The target is a helix-turn-helix transcriptional regulator from Nisaea, or possibly one domain of it. The binder is an antibody Fv that sits against a charged stretch of helix and the loop that follows.

Target sequence: MTSGEFKKLRKFLKLSQKEMAEALGLKRRMIQYYEKGERDGESLDIPKAVELACYALAAGVREYTFVAPKSPPKRAEISAL

Starting design: VH: EVQLQQSGPGLVKPSQTLSLTCAISGDSVSSTSASWNWIRQSPSRGLEWLGRTYYRSSWRNDYAVSVKSRITINPDTSKNQFSLQLNSVTPEDTAVYYCARIQIPLNLLGDEEPKVVWGQGTMVTVSS VL: QAVVTQPASVSGSPGQSITISCTGTSSDDENPNFVSWYQQHPGKAPKLIIYEDDERPSGISYRFSGSKSGNTASLTISGLQAEDEANYYCSSYVNGLSFGGGTKVTVL

Here is the predicted structure of the unmutated complex.
Amino acid sequence: MTSGEFKKLRKFLKLSQKEMAEALGLKRRMIQYYEKGERDGESLDIPKAVELACYALAAGVREYTFVAPKSPPKRAEISAL
Amino acid sequence: EVQLQQSGPGLVKPSQTLSLTCAISGDSVSSTSASWNWIRQSPSRGLEWLGRTYYRSSWRNDYAVSVKSRITINPDTSKNQFSLQLNSVTPEDTAVYYCARIQIPLNLLGDEEPKVVWGQGTMVTVSS
Amino acid sequence: QAVVTQPASVSGSPGQSITISCTGTSSDDENPNFVSWYQQHPGKAPKLIIYEDDERPSGISYRFSGSKSGNTASLTISGLQAEDEANYYCSSYVNGLSFGGGTKVTVL
Repeated sequence: MTSGEFKKLRKFLKLSQKEMAEALGLKRRMIQYYEKGERDGESLDIPKAVELACYALAAGVREYTFVAPKSPPKRAEISAL
Repeated sequence: EVQLQQSGPGLVKPSQTLSLTCAISGDSVSSTSASWNWIRQSPSRGLEWLGRTYYRSSWRNDYAVSVKSRITINPDTSKNQFSLQLNSVTPEDTAVYYCARIQIPLNLLGDEEPKVVWGQGTMVTVSS
Repeated sequence: QAVVTQPASVSGSPGQSITISCTGTSSDDENPNFVSWYQQHPGKAPKLIIYEDDERPSGISYRFSGSKSGNTASLTISGLQAEDEANYYCSSYVNGLSFGGGTKVTVL
């Protein structure tokens, strides 16, 4: 996920940076750094955990609401390597 | 505990090179969480950041625009030090020079506080 | 060249609150310019007292508070004490680390 994609998602969801921070459980300054792609001149990548949390926001998920399916999903192939 | 100890001459003639050294104890100059800065202070200009050196996958330098053509900041990993060289000095370069370690937090949540450690300061006079 | 502007001096009596302004700290959702504040007593190196506009490092008195609104950051010292007599500098990262001109605080 790029800094540009992060910003586009926030704008699409019509969230302020403060609201996005609250939705992700992060400090507001981290939203600003991710959207800028740097912190005080140093490059900053969006962590995998944040990327997956952004996917959940895009899908309309705001908090944990897991309901077990009748059968568990298959384990991802990449976890076996 | 991190401590910074400065050394270098306090008197430099105009047109010469100002050279200062900052010795580090309690941390490595190669620390990936810190940057190694030079800041000077004069009555006429107050506090002025000159530049920094730091290691992130490779060595990087950032220099203030006002001195970029004259400044070099180098790490010395074998001595655990970093240095300032400022070429072609004039009386306007007369100041107290500080080295400083600024810690940049790398945590995911961004809730760690920055830490700033200063050297003792070196008064440098540029005079004939 | 200073990117930010501070008053040259501010004074107050013991027990009063004073505020030091730092103007030119442009802050929006696209370009955050976080402000830090440093205290410097004569003959000493500066000491960080506020970072990221309003956060206090460990060991800094609650009498020191920071805020920012629009293009202006503010440092407030409540319950003014004689030991607060010092120079105060705001700073931000704009093409490198930038400092204001400093404000001398006098306790009357």

All structures and outcomes here are model predictions, and none comes from an experiment. Binder residues carry a VH or VL prefix and are numbered sequentially along each chain; unprefixed residues belong to the target.

The site runs from basic K27 and R29, past aromatic Y33, into a loop bearing R39, D40, G41 and E42. In the starting design, our first lead, CDR-H2 faces the loop's acidic residues, CDR-H3 reaches R39 and P47, and VL carboxylates pair with the target's basic side chains.

## Mutant 1: VH 30 and 111

Consider VH S30T/D111K. VH S30 in CDR-H1 has no lasting target contact, and VH D111 in CDR-H3 only grazes K27 and R29. Relative to the current lead, predicted affinity is essentially unchanged, so the lead stays. Neither new residue engages the target, which may explain why even a charge reversal is tolerated.

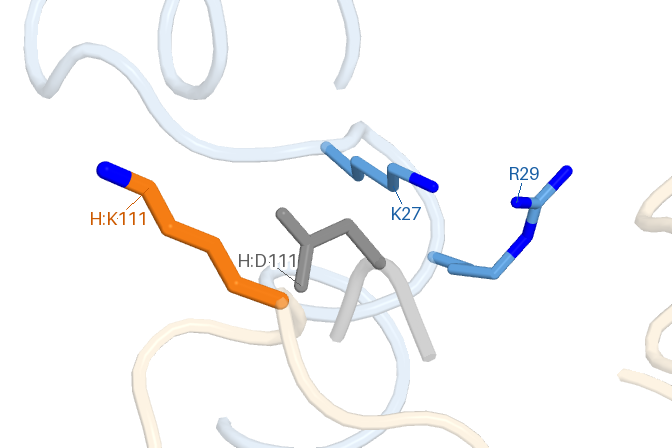
VH D111K near K27 and R29, with the old side chain gray, the new one orange and target residues blue. Throughout, dashed lines are the polar contacts of just the one model drawn; the discussion ignores those that don't recur across predictions.

## Mutant 2: VH 56 and 111, VL 34 and 93

Next comes VH R56K/D111E with VL F34Y/Y93F. VH R56 forms a salt bridge with E42, VH D111 grazes K27 and R29, VL F34 lies against R29 and Y33, and VL Y93 against D40 and G41. These substitutions are predicted to be roughly neutral and are not kept. VH K56 pairs with D45 instead, both rings keep their packing, and VL Y34 hydrogen-bonds to Q32. That gain may be offset by VH P105 losing its backbone bond to R39.

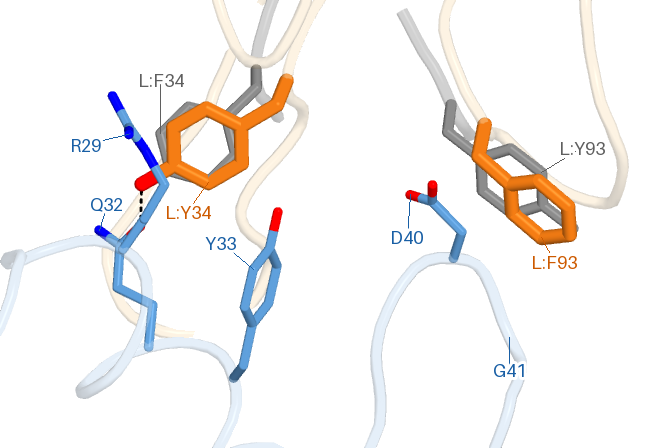
VL F34Y/Y93F with target R29, Q32, Y33, D40 and G41.

## Mutant 3: VH 52, 104 and 107, VL 29

This mutant combines VH R52Q/I104L/N107D with VL D29Y. VH R52 hydrogen-bonds to the D40 backbone, VH I104 rests on R39, VH N107 brushes M30, and VL D29 contacts Q17 and pairs with R28. Its affinity is estimated to be lower than the current lead's. No reliable pose emerges. Removing charges that complement the target may contribute, but no change is tested alone.

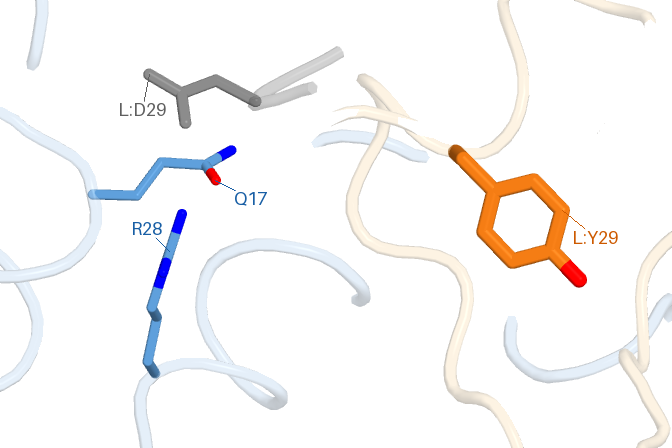
VL D29Y overlaid on the lead's pose, beside target Q17 and R28.

## Mutant 4: VH 105 and 109

Consider VH P105W/L109E in CDR-H3. The VH P105 backbone bonds to R39, while VH L109 lightly touches G25, L26, K27 and M30. Predicted affinity falls relative to the current lead, and the placement becomes uncertain. Losing proline may loosen the loop, or glutamate may suit its partly nonpolar surroundings poorly.

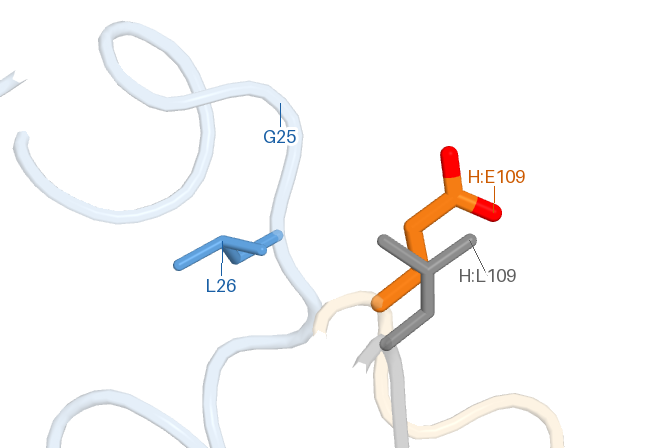
VH L109E beside target G25 and L26.

## Mutant 5: VH 114

VH P114I replaces a CDR-H3 proline that has no lasting target contact. The substitution is predicted to reduce affinity, and the complex cannot be placed with confidence. Contacts do not explain this, though the proline may support the loop's shape in this particular lead.

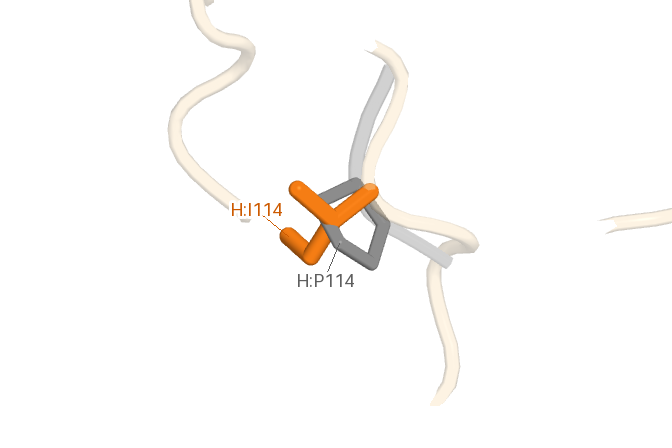
VH P114I overlaid on the lead's pose, with no target residue near enough to show.

## Mutant 6: VH 54 and VL 34

VH Y54R with VL F34R exchanges aromatic rings for arginines. VH Y54 in CDR-H2 lies against E42, and VL F34 in CDR-L1 against R29 and Y33. The mutant's affinity is estimated to be much higher, and it becomes the current lead.

VH R54 keeps the packing on E42 and adds a salt bridge, and VH R52 now pairs with E42 too. VL R34 trades the ring's packing for a hydrogen bond to Q32. Positive charge around E42 is a plausible benefit, although the changes share the credit.

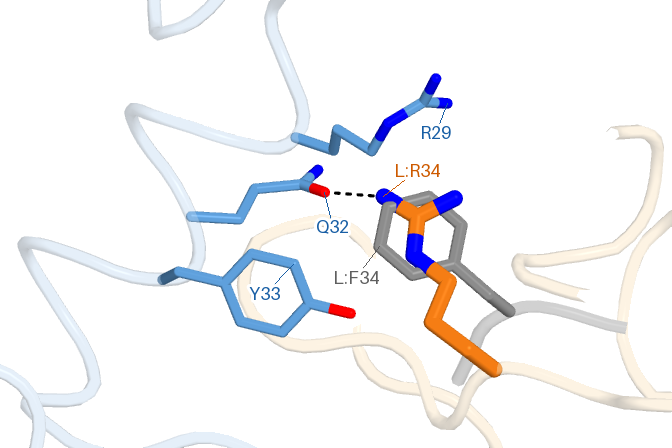
VL F34R with target R29, Q32 and Y33.

## Mutant 7: VL 29

Consider VL D29V. In the current lead, this CDR-L1 aspartate makes backbone hydrogen bonds with R28 and Q32. Predicted affinity drops. Valine has no steady contact, and neighboring VL E30 loses its salt bridge to K7. Aspartate probably helps hold this loop against a basic part of the target.

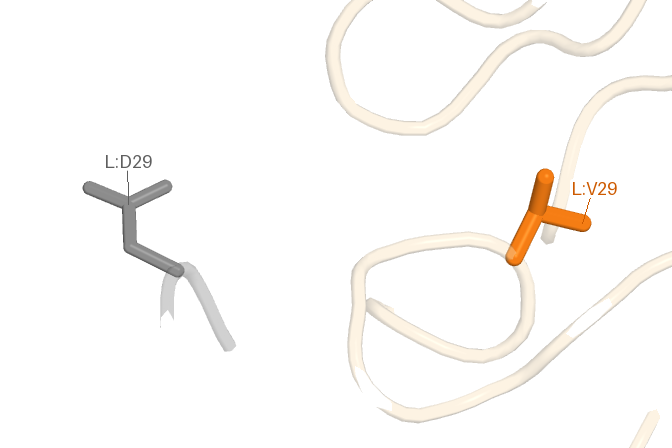
VL D29V with the old binder overlaid on the mutant's pose and no target residue near enough to show.

## Mutant 8: VL 34

VL R34Y replaces the arginine that hydrogen-bonds to Q32. The substitution is predicted to reduce affinity. Tyrosine preserves that bond and packs against R29 and Y33, but VL D29 loses its backbone bonds to R28 and Q32. A ring here may gain local contact at the expense of the surrounding loop's fit.

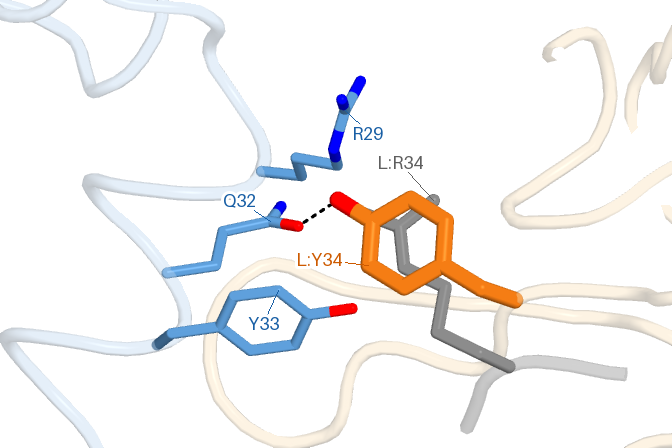
VL R34Y with target R29, Q32 and Y33.

## Mutant 9: VH 52 and 106

VH R52H/L106T alters residues that meet at E42: VH R52 pairs with it and bonds to the D40 backbone, while VH L106 packs against it. Affinity is estimated to be lower than the current lead's. Neither replacement holds a contact, and VH I104 slips off R39. The shorter side chains probably cannot reach the acidic loop, and histidine is mostly uncharged.

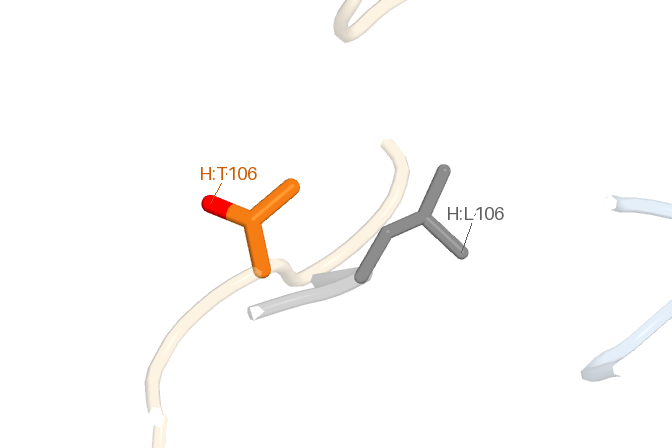
VH L106T with the old binder overlaid on the mutant's pose and no target residue near enough to show.

## Mutant 10: VH 108, VL 31, 52 and 55

Consider VH L108F with VL N31E/E52M/E55D. VH L108 nestles among M30, Y33, Y34 and L44, and VL N31 touches K36. In CDR-L2, VL E52 contacts R29, hydrogen-bonds to Y33 and pairs with R39, while VL E55 pairs with K27 and R29. Predicted affinity falls sharply, with no dependable pose. Crowding the leucine's niche and removing or shortening carboxylates are both plausible causes.

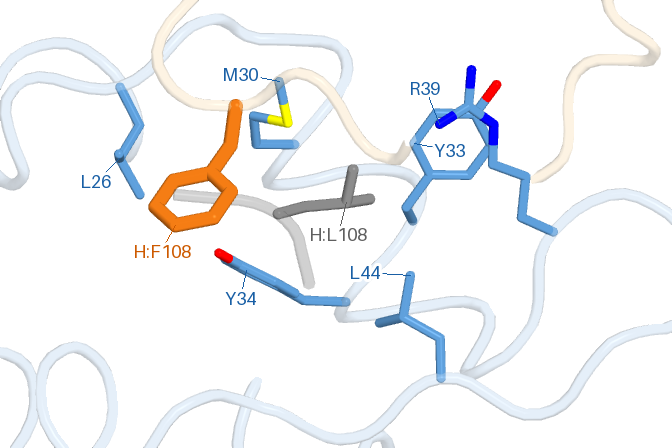
VH L108F overlaid on the lead's pose, among target L26, M30, Y33, Y34, R39 and L44.

## Mutant 11: VL 34

VL R34L puts leucine in place of the arginine bonded to Q32. The substitution is predicted to weaken binding. Leucine leans on R29 but cannot bond to Q32, and VL D29 again loses its backbone bonds. As with tyrosine, nonpolar bulk here seems to disturb CDR-L1.

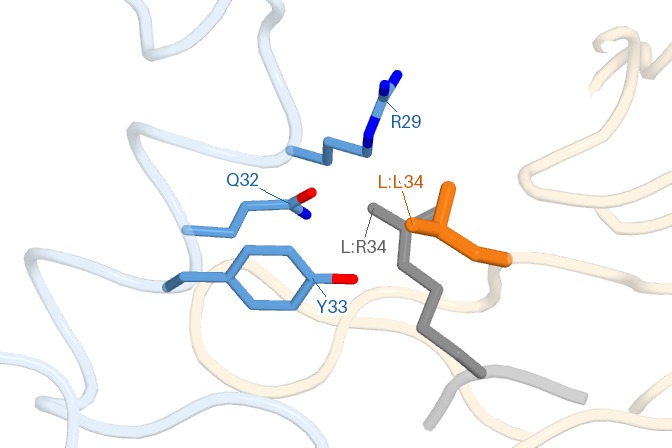
VL R34L with target R29, Q32 and Y33.

## Mutant 12: VL 31

VL N31D adds a negative charge to a CDR-L1 residue resting against K36. Affinity is estimated to be close to that of the current lead, which stays. Aspartate keeps the packing and forms a salt bridge with K36. The pairing may only just repay the cost of drawing water away from these charges.

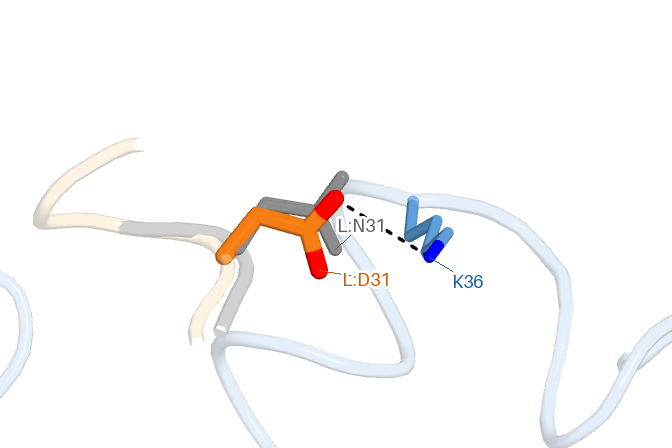
VL N31D beside target K36.

## Mutant 13: VH 111 and VL 34

Consider VH D111G with VL R34Y. In the current lead, VH D111 pairs with K27, and VL R34 bonds to Q32. Predicted affinity is lowered. Glycine gives up the salt bridge, tyrosine repeats its earlier contacts, and VL D29 trades its backbone bonds for contacts with Q17 and the R28 side chain. Since VL R34Y is unfavorable alone, the glycine's effect is unclear.

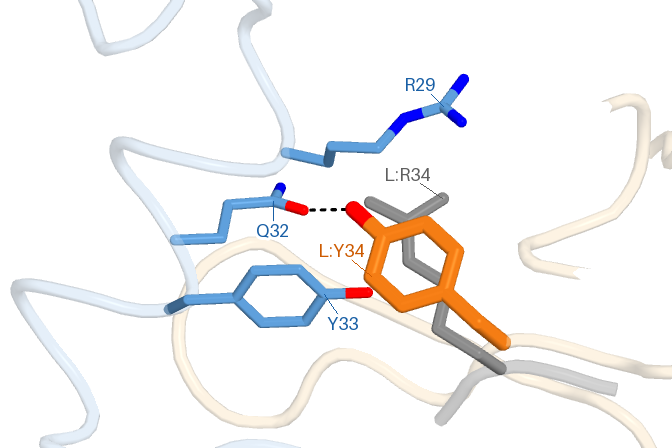
VL R34Y, as part of this pair of changes, with target R29, Q32 and Y33.

## Mutant 14: VH 105 and VL 93

VH P105E with VL Y93T changes the proline whose backbone bonds to R39 and the CDR-L3 ring covering D40 and G41. The substitutions are predicted to reduce affinity greatly, and no trustworthy pose remains. Threonine probably covers too little of the target loop, while glutamate removes proline's rigidity and adds negative charge near an acidic region. Either could be responsible.

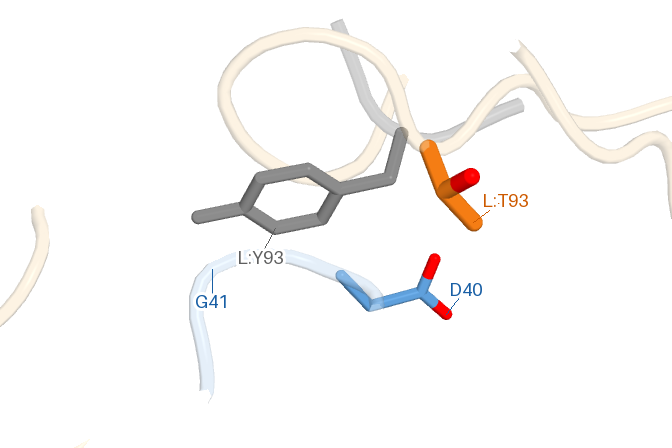
VL Y93T overlaid on the lead's pose, beside target D40 and G41.

## Mutant 15: VH 54, 106, 109 and 111

Next is VH R54I/L106F/L109I/D111N. VH R54 pairs with E42, VH L106 packs against it, VH L109 rests on P47, and VH D111 pairs with K27. Affinity is estimated to be lower than the current lead's. VH I54 still touches E42, VH F106 loses contact, VH I109 bonds backbone to backbone with K27, and VH N111 only grazes K27 and R29. The lost salt bridges are a likely cost.

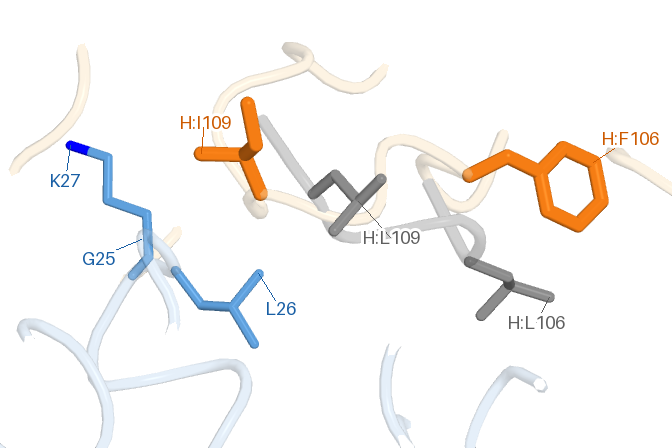
VH L109I/L106F near target G25, L26 and K27, with the old binder overlaid on the mutant's pose.

## Mutant 16: VL 31

Consider VL N31W, at the asparagine that touches K36. Predicted affinity declines relative to the current lead. Tryptophan still touches K36, but adjacent VL E30 loses its salt bridges to R10 and K11 and its packing on Q17. Unlike the small aspartate, the large ring probably displaces its neighbor.

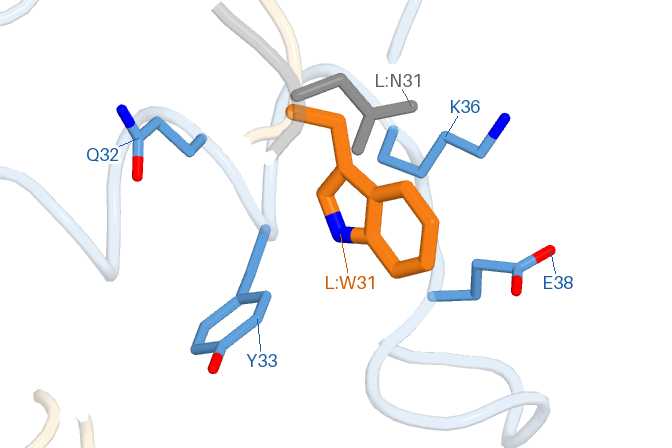
VL N31W with target Q32, Y33, K36 and E38.

## Mutant 17: VH 112

VH E112R reverses the charge of a CDR-H3 residue with no lasting target contact. The substitution is predicted to enhance affinity, and this mutant becomes the current lead. VH R112 makes a backbone hydrogen bond with R39, and VH L109 gains packing on V50. The arginine sits near the like charges of K27 and R29, so the benefit more likely comes from a better-seated loop than from charge matching.

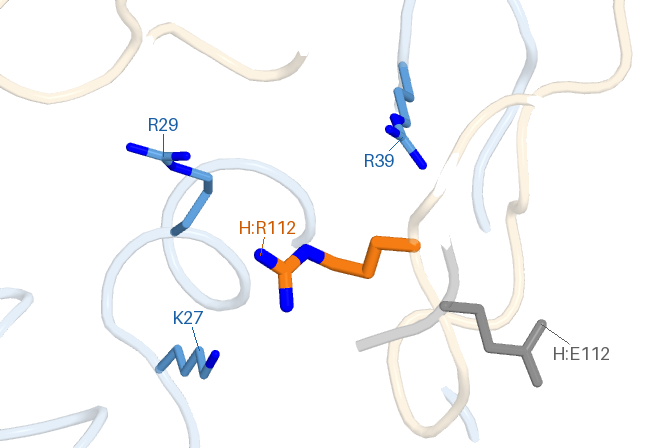
VH E112R with target K27, R29 and R39.

## Mutant 18: VH 32 and 114, VL 34 and 93

This mutant combines VH T32S/P114I with VL R34G/Y93W. VH T32 has no steady contact, VH P114 grazes R39, and VL Y93 covers D40 and G41. VL R34 bonds to Q32 but now presses against the like-charged R29. Affinity is estimated to be higher than the current lead's, and all these changes are kept.

VH S32 stays out of contact, VH I114 packs on R39, and VL W93 covers D40 and G41. VL G34 makes only faint contact, while VL P32 gains a backbone bond to R29. Glycine may relieve repulsion without adding bulk, but no change is isolated. VH P114I was unfavorable alone in the starting design, so its effect may depend on context.

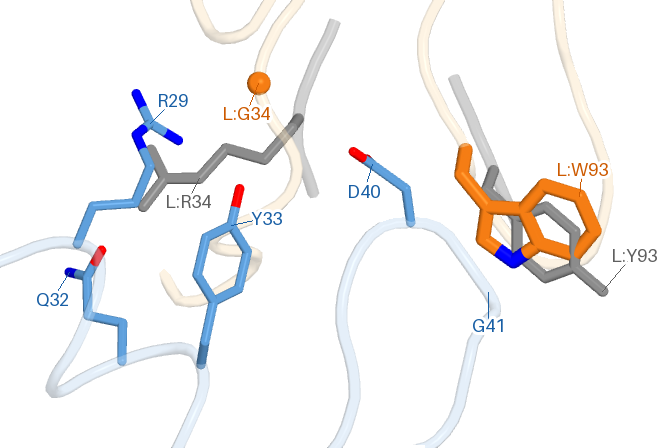
VL R34G/Y93W with target R29, Q32, Y33, D40 and G41.

## The resulting design

Mutant 18 is the best design overall, carrying VH T32S/Y54R/E112R/P114I and VL F34G/Y93W relative to the start. Its interface is modelled with confidence, and its predicted affinity is far above the starting design's.

Final design: VH: EVQLQQSGPGLVKPSQTLSLTCAISGDSVSSSSASWNWIRQSPSRGLEWLGRTRYRSSWRNDYAVSVKSRITINPDTSKNQFSLQLNSVTPEDTAVYYCARIQIPLNLLGDREIKVVWGQGTMVTVSS VL: QAVVTQPASVSGSPGQSITISCTGTSSDDENPNGVSWYQQHPGKAPKLIIYEDDERPSGISYRFSGSKSGNTASLTISGLQAEDEANYYCSSWVNGLSFGGGTKVTVL

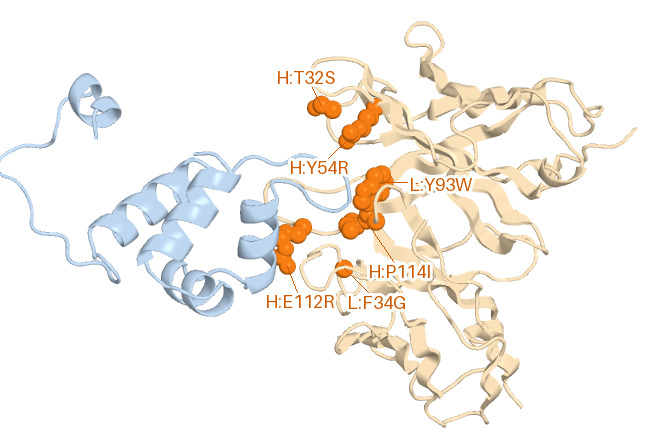
The final complex, with the target pale blue, the binder pale orange and side chains that differ from the start as orange spheres.

## What this target wants

The predictions favor long, positive side chains around E42, supplied by VH R52, R54 and R56, and carboxylates at VL 52, 53 and 55 facing K27, R29 and R39. They also favor an aromatic ring at VL 93 over D40 and G41.

In CDR-H3, the favored designs use aliphatic side chains: VH I104 and I114 on R39, VH L106 on E42 and L44, VH L108 on M30, Y33 and Y34, and VH L109 on P47 and V50. VH P105 and R112 anchor the loop through backbone bonds with R39.

In CDR-L1, the predictions favor aspartate over valine at VL 29, a small residue at VL 31, and arginine or, in the final combination, glycine at VL 34. They argue against nonpolar bulk at VL 31 and 34, and against combinations that strip the interface's charge pairs or replace VH P105. An added contact is expected to help only if the neighboring loops keep their fit.